Substitutions in a minibinder against a YlmC/YmxH family sporulation protein

Our target is a sporulation protein of the YlmC/YmxH family, from Eubacteriales.

Its sequence is: MRVVDLRQKEVINICTCKTLGCPIDVEFNPKTGHLTGLVLPGPVKFCGFFCHGEDFVIPWDRICQIGSDIILVEIPEKEKKQP

We start from this 87-residue minibinder: SDDDDAADDGDALAAAAAAGGPYNNPPRVNRRIVRRMVRRQARKYLAQGMSKREVARATFRKLRKVVRALMSPAEARRIIRRVVARQ

Modelled complex:
């Protein structure tokens, strides 16, 4: 599996059953080469002057399953953060 | 040792190396994931006034994509029926 293959998968939070989008990048430890995080695009904001791409990183240990079309993560109860 | 429960989750790779990571969850973990999701969805549908039979059917349809990643459809239906019955 290549890192680019992760971009094709839909990330779903099992706590909310809602999609978080598709990954755009990964984080890894350069000393060991092990993956440490999964980077997703943040929500689009209307802030025109300081919209600094609030990508959010899911720690790799929150990932419950990586399937062919889906990545399942467990992120507790942040679903109440409504726009 | 570097405990990573609440404050420091950065070293999940040690557990992943031992268990094969999120690619090879044991069936027990998969069942727990599905039960949690089913319970949450069933509560929402029951709050909308759906009968338990309708809830079981709608929950399976809603979670179909996730269930396929974790287990067979037959096992998923068994879990859904059991969890919905308890609600």
């Amino acid at each position: 599996m290549r890192v680019v293959d992760l971009r094709q998968k839909e990330v779903i939070n099992i706590c909310t059953c809602k999609t978080l989008g598709c990954p755009i990048d990964v984080e890894f430890n350069p000393k060991t080469g092990h993956l440490t995080g999964l980077v997703l695009p943040g929500p689009v904001k209307f802030c025109g002057f300081f919209c600094h791409g609030e990508d959010f990183v899911i720690p790799w240990d929150r990932i419950c399953q990586i399937g062919s079309d889906i990545i399942l993560v467990e992120i507790p109860e942040k679903e109440k953060k409504q726009p | 040792s570097d405990d990573d429960d609440a404050a420091d989750d950065g070293d999940a790779l040690a557990a992943a190396a031992a268990a094969g990571g999120p690619y090879n969850n044991p069936p027990r973990v998969n069942r727990r994931i599905v039960r949690r999701m089913v319970r949450r969805q069933a509560r929402k549908y029951l709050a909308q006034g759906m009968s338990k039979r309708e809830v079981a059917r709608a929950t399976f349809r809603k979670l179909r994509k996730v269930v396929r990643a974790l287990m067979s459809p037959a096992e998923a239906r068994r879990i859904i029926r059991r969890v919905v019955a308890r609600q």

Nothing here is measured; every structure and binding effect is a computational prediction.

The first variant changes the binder's A to R at position 17, in helix 1, and L to A at position 63, in helix 3. A17 has no lasting target contact, while L63 rests on target C17. Predicted affinity is higher than at the start. R17 only brushes target D61 and A63 loses the contact, but binder N25, K62 and K65 settle against target Q65, C17 and I12, respectively. That adjustment may explain the gain, though we cannot credit either substitution alone. This becomes our parent sequence, the best design so far, on which we build until a variant beats it.

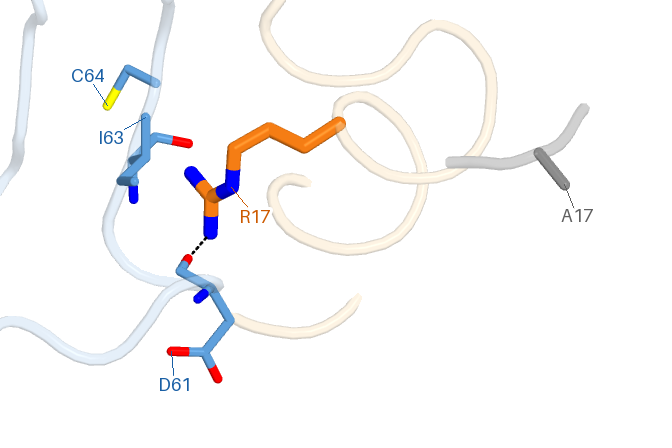
A to R at position 17 near target D61, I63 and C64, with the old binder overlaid on the new pose, the old side chain gray, the new one orange and target residues blue. Each close-up shows one of several predicted models, with close polar atoms joined by dashes; the text follows the consensus of the predictions, so the two can differ.

Next come N to F at loop position 25 and V to Y at position 66, in helix 3. N25 hydrogen-bonds to the target's Q65 and C64 backbone, and V66 lies against target I12 and L72. The pair is likely very detrimental to binding relative to the parent sequence, which we keep. No reliable bound arrangement emerges; one or both aromatic rings may be too large for their sites.

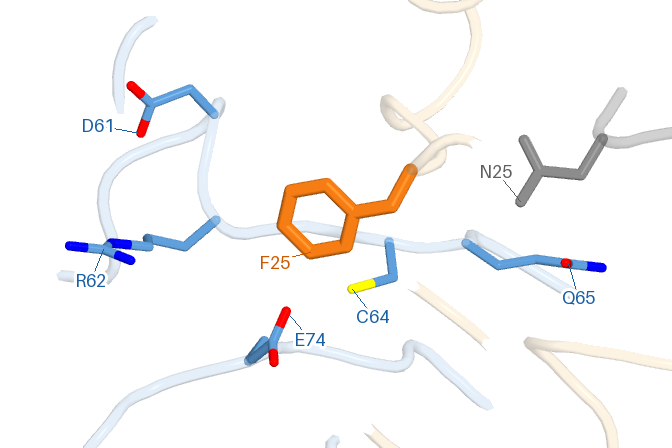
N to F at position 25, overlaid on the parent pose, with target D61, R62, C64, Q65 and E74.

Now take P to K at loop position 22. The proline touches target I63, Q65 and I66, and shares a backbone hydrogen bond with I66. This likely makes the binder neither tighter nor looser, so proline stays. Lysine keeps that bond and adds others to the backbone of target W60 and I63, but leaves Q65. The backbone pairing may matter more than the side chain.

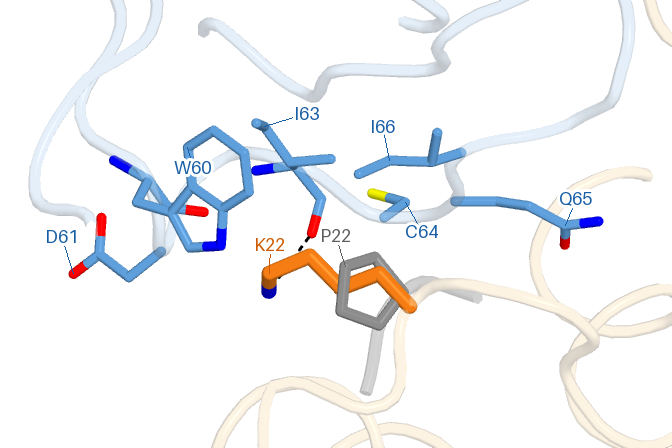
P to K at position 22, with target W60, D61 and I63 through I66.

In helix 2, we try I to F at position 33 and Q to F at position 41. I33 grazes target I14, C64 and L72, while Q41 meets target C17. Predicted affinity is similar to that of the parent sequence, and neither is kept. F33 lies on target I14 and C64, and F41 on T16 and C17. Binder N25 and R36 lose packing, however, which may cancel what the rings add.

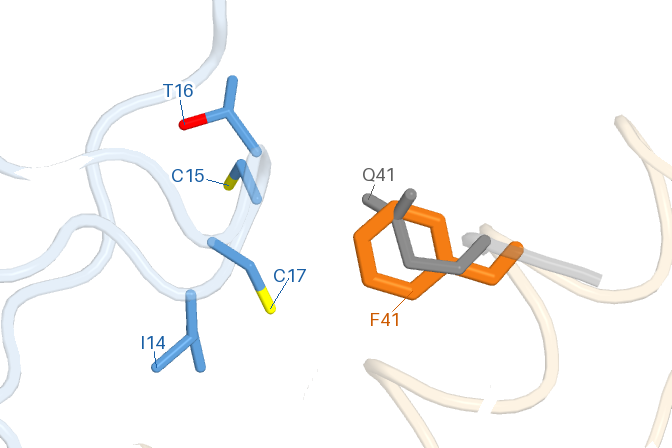
Q to F at position 41, with target I14 through C17.

What about K to R at position 65, in helix 3? The lysine forms a salt bridge with target E10 and leans on I12. The substitution is likely neutral for binding, and we leave it behind. Arginine makes the same contacts, suggesting that either long, positive side chain serves.

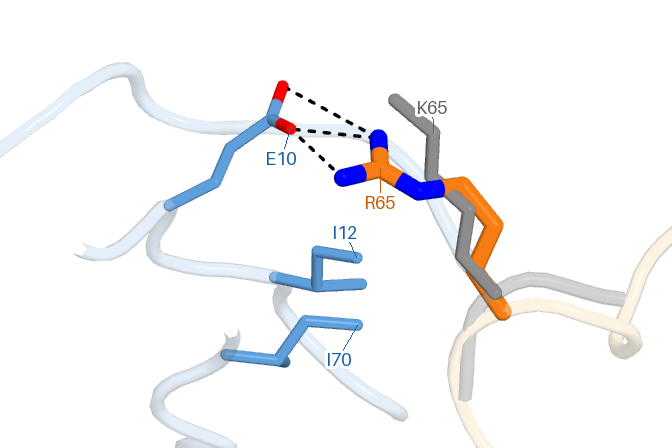
K to R at position 65, with target E10, I12 and I70.

We return to N to F at position 25, now with V to L at position 66. Again, N25 bonds to target C64 and Q65, and V66 touches target I12 and L72. This likely makes a looser binder, so the parent sequence stands. The binder cannot be placed with confidence. The drop is smaller than with tyrosine at 66, which fits a limit on space there, but either substitution could cause the remaining loss.

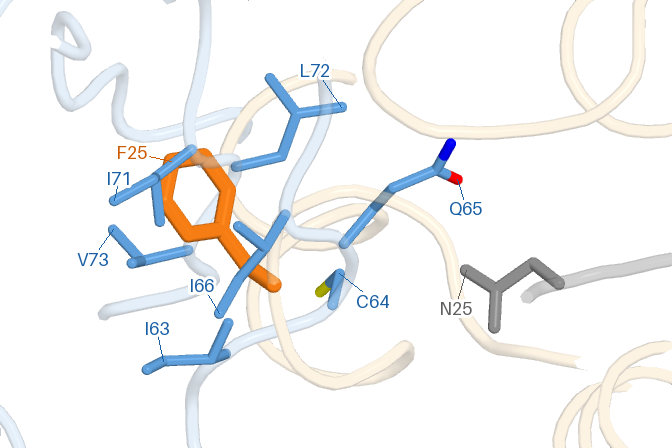
N to F at position 25, overlaid on the parent pose, with target I63 through I66 and I71 through V73.

Another variant pairs R to L at position 17 with V to Y at position 66. The arginine lightly touches target D61, and the valine sits on target I12 and L72. Predicted affinity is far lower than for the parent sequence, and we keep neither. There is no dependable complex to inspect. Both variants carrying Y66 fare very poorly, pointing toward crowding by the ring without isolating it.

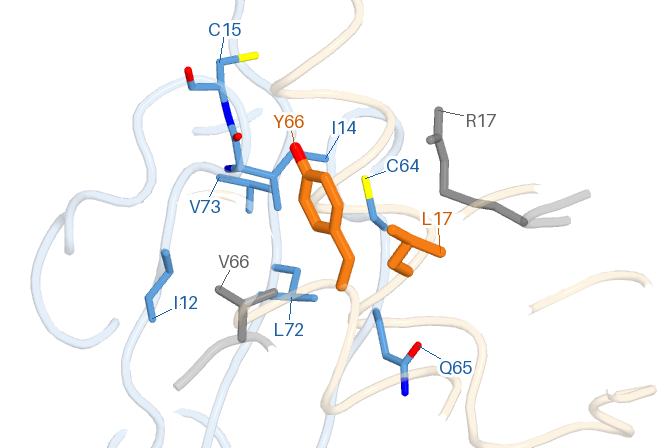
V to Y at position 66 and R to L at position 17, overlaid on the parent pose, with target residues including I12, I14, C64 and L72.

Consider Y to R at loop position 23 with Q to M at position 41. Y23 lies against target M1 and I66, and Q41 against target C17. Together they are likely detrimental to binding, and the parent sequence remains. The new contacts are uncertain. A charged arginine may cover those nonpolar residues less well than a ring does, although the methionine could also contribute.

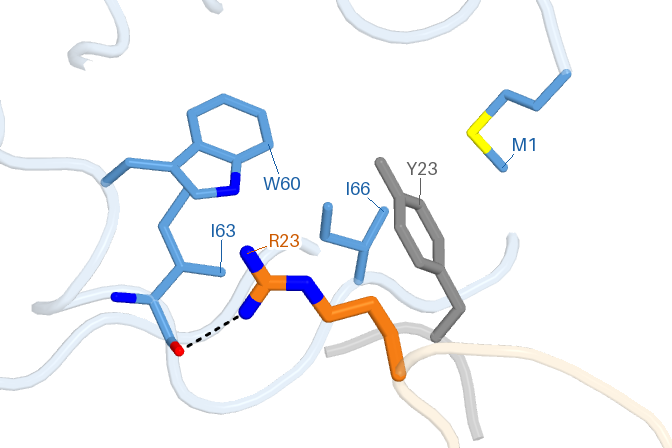
Y to R at position 23, with target M1, W60, I63 and I66.

Back in helix 1, we change A to V at position 12, where alanine makes no consistent target contact. This likely makes the binder tighter than the parent sequence. Valine reaches target C64, and its extra methyl groups plausibly bury nonpolar surface that alanine leaves exposed. This single substitution joins the parent sequence.

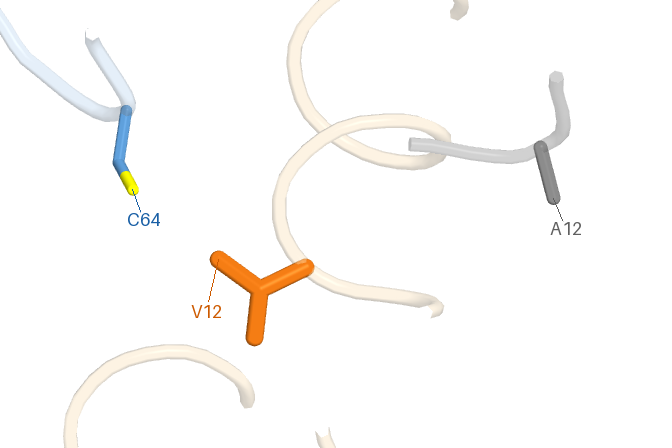
A to V at position 12, with the old binder overlaid on the new pose beside target C64.

Next are A to V at position 16, in helix 1, and R to V at position 40, in helix 2. A16 just reaches target C64; R40 touches target C15 and forms a salt bridge with E74. Predicted affinity is higher, and both enter the parent sequence. V16 sits more fully on C64, while V40 keeps the C15 contact without the salt bridge. Binder L13 gains packing against target E74, as binder N25 and R36 lose some of theirs. Compact nonpolar groups seem to suit these cysteines, though the credit belongs to the pair.

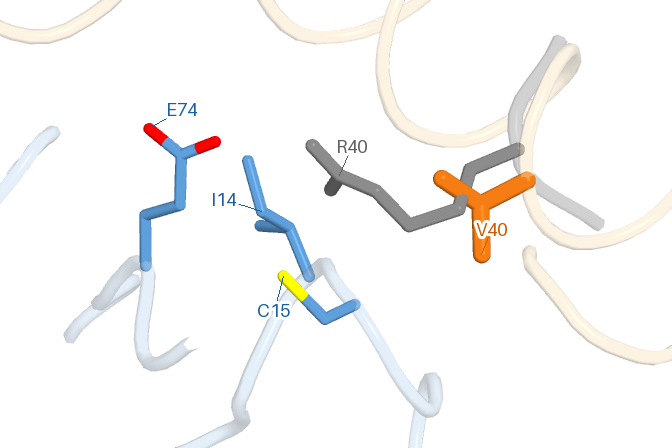
R to V at position 40, with target I14, C15 and E74.

Now we change I to G at position 33, where isoleucine currently rests on target I14 and C64. This is likely very detrimental to binding, so isoleucine stays. The prediction offers no trustworthy placement. Glycine removes the nonpolar side chain and may also destabilize helix 2.

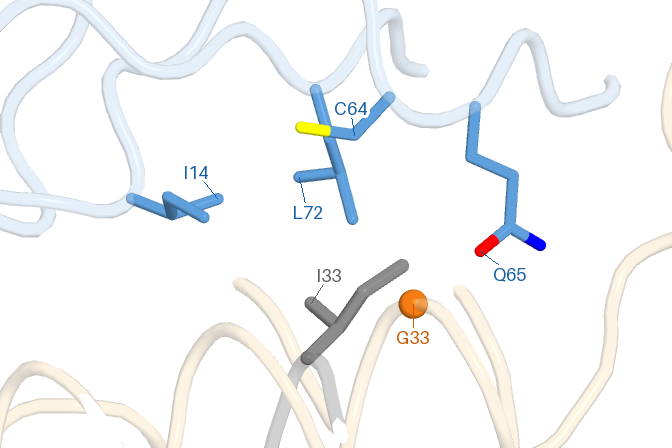
I to G at position 33, with target I14, C64, Q65 and L72.

We revisit P to K at position 22, together with A to L at position 63. P22 touches target I63, Q65 and I66, while A63 skims target C17. The pair likely makes a tighter binder, and this becomes the parent sequence. K22 preserves the backbone bond to I66, and the restored leucine covers C17. Binder V12 and V40 gain contacts with target I14 and T16, and binder L13 gains a backbone hydrogen bond to target E74, while binder I33, Q41 and K62 give up contacts. Since K22 alone looks neutral in an earlier background, leucine may be the main contributor, but that is an inference.

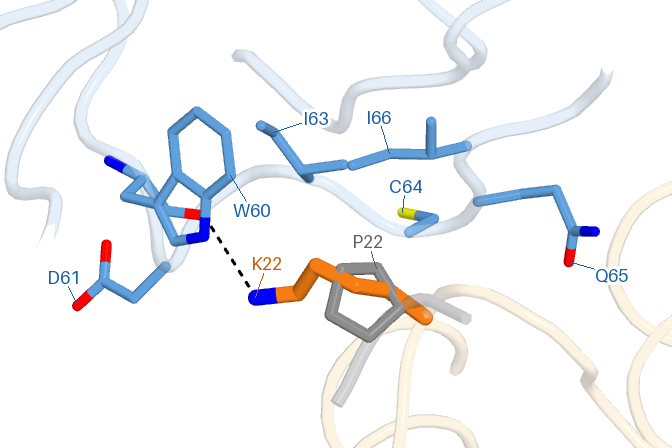
P to K at position 22, beside target W60, D61 and I63 through I66.

Take G to D at loop position 10 and A to V at position 56, in helix 3. G10 grazes target E74, and A56 has no persistent target contact. Predicted affinity is similar, leaving the parent sequence unchanged. Neither new residue engages the target steadily, which probably explains why.

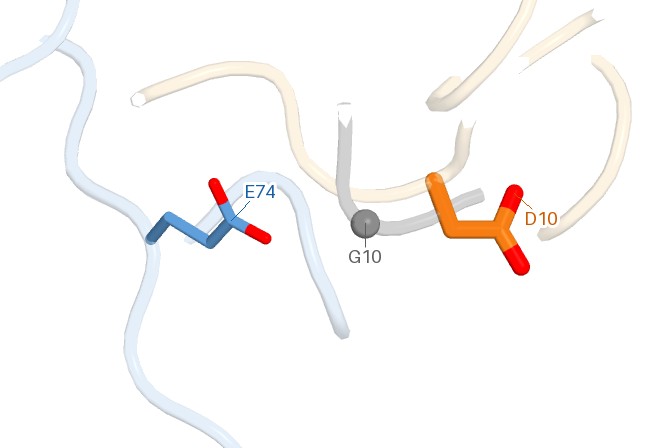
G to D at position 10, with target E74.

Then come L to Y at position 13, in helix 1, and M to T at position 37, in helix 2. L13 nestles against target R62, C64 and E74, and M37 spans target I14 and C17. The combination is likely very detrimental to binding, and we discard it. Tyrosine hydrogen-bonds to target D61 and still meets R62, but leaves C64 and E74. Threonine reaches only I14, and binder V40 loses target C15 through C17. New contacts elsewhere, including a salt bridge from binder K44 to target E77, apparently cannot replace the lost packing.

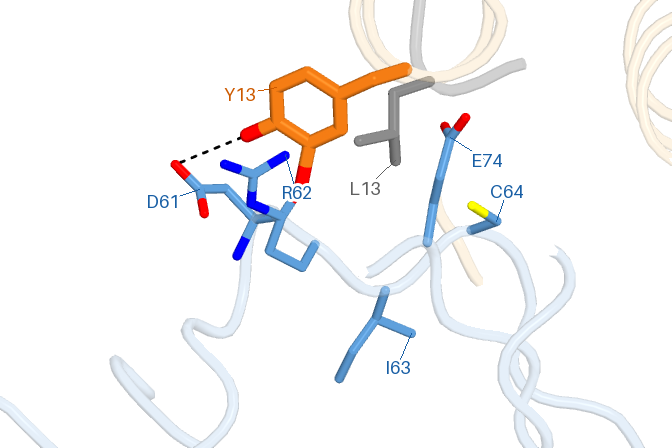
L to Y at position 13, with target D61 through C64 and E74.

In helix 3, we try V to I at position 66 and L to H at position 70. Binder V66 now touches target I70 and L72, and binder L70 lies along target Q65. This likely makes the binder far looser than the parent sequence, which we retain. No convincing bound structure results. Isoleucine may crowd its site, or the more polar histidine may fit poorly; we cannot separate the two.

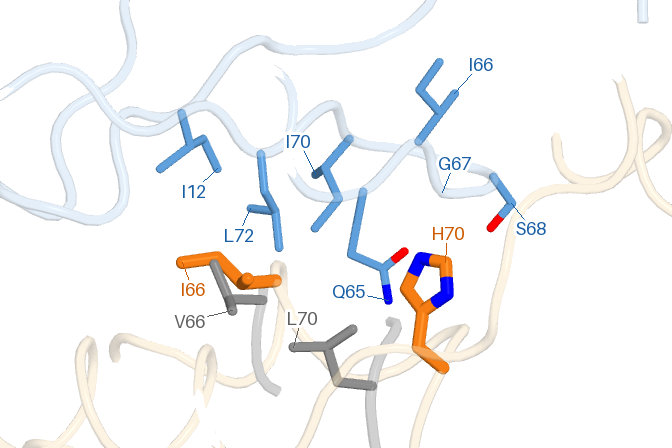
V to I at position 66 and L to H at position 70, with target residues including I12, Q65, I70 and L72.

What about R to K at position 36, in helix 2, where arginine forms a salt bridge with target E74? Predicted affinity is similar to that of the parent sequence, so arginine stays. Lysine keeps the bridge and also touches target I14 and C15. The shared positive charge seems to matter more than these additions.

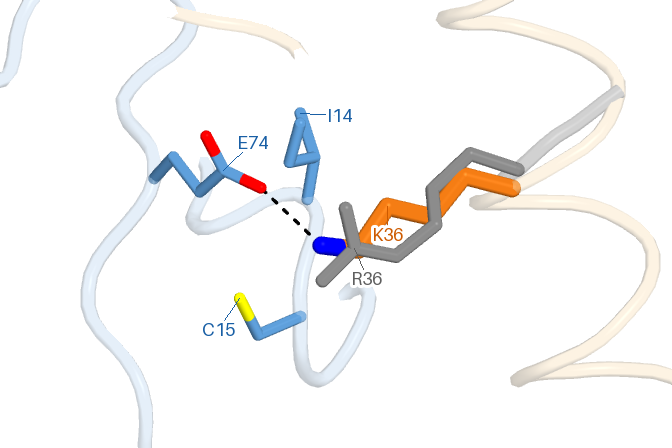
R to K at position 36, with target I14, C15 and E74.

Now consider N to I at position 25 with N to A at position 30, in helix 2. N25 hydrogen-bonds to target C64 and Q65, and N30 brushes Q65. The pair is likely neutral for binding and is not carried forward. Isoleucine lies against Q65 without those bonds, while alanine makes no regular contact. Packing can apparently stand in for hydrogen bonding at position 25.

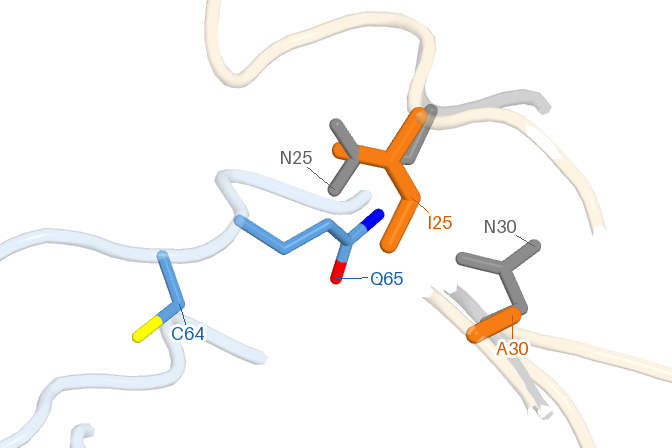
N to I at position 25 and N to A at position 30, with target C64 and Q65.

The best design overall differs from the start by V12, V16, R17, K22 and V40, with leucine back at position 63. It is predicted to bind far better than the starting design.

Its sequence is: SDDDDAADDGDVLAAVRAAGGKYNNPPRVNRRIVRRMVRVQARKYLAQGMSKREVARATFRKLRKVVRALMSPAEARRIIRRVVARQ

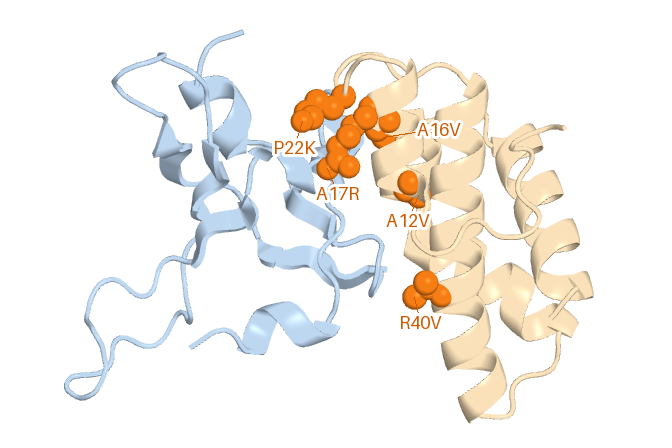
The whole final complex, with the target pale blue, the binder pale orange and side chains that differ from the start as orange spheres.

So what does this target want? The predictions favor medium-sized nonpolar side chains over its cysteines and their neighbors. In the confidently modelled final complex, binder V12, L13 and V16 gather around target C64, while binder M37, V40 and L63 cover the target stretch from I14 to C17. Binder V66 meets target I70 and L72, binder L70 meets target Q65, and the ring of binder Y23 covers target M1 and I66. Position 33 appears to need a substantial nonpolar side chain, such as isoleucine or phenylalanine.

The polar contacts look more forgiving. Binder position 22 pairs with the backbone of target I66 as either proline or lysine. Positions 36 and 65 accept lysine or arginine opposite target E74 and E10, respectively, and position 25 accommodates asparagine or isoleucine.

The predictions disfavor glycine at binder position 33 and every tested variant that enlarges V66. They also suggest caution with tyrosine at 13, leucine at 17, arginine at 23, phenylalanine at 25, threonine at 37, methionine at 41 and histidine at 70, although these, like the substitutions at 66, appear only in pairs. Above all, they favor extending snug nonpolar coverage while preserving the packing already there.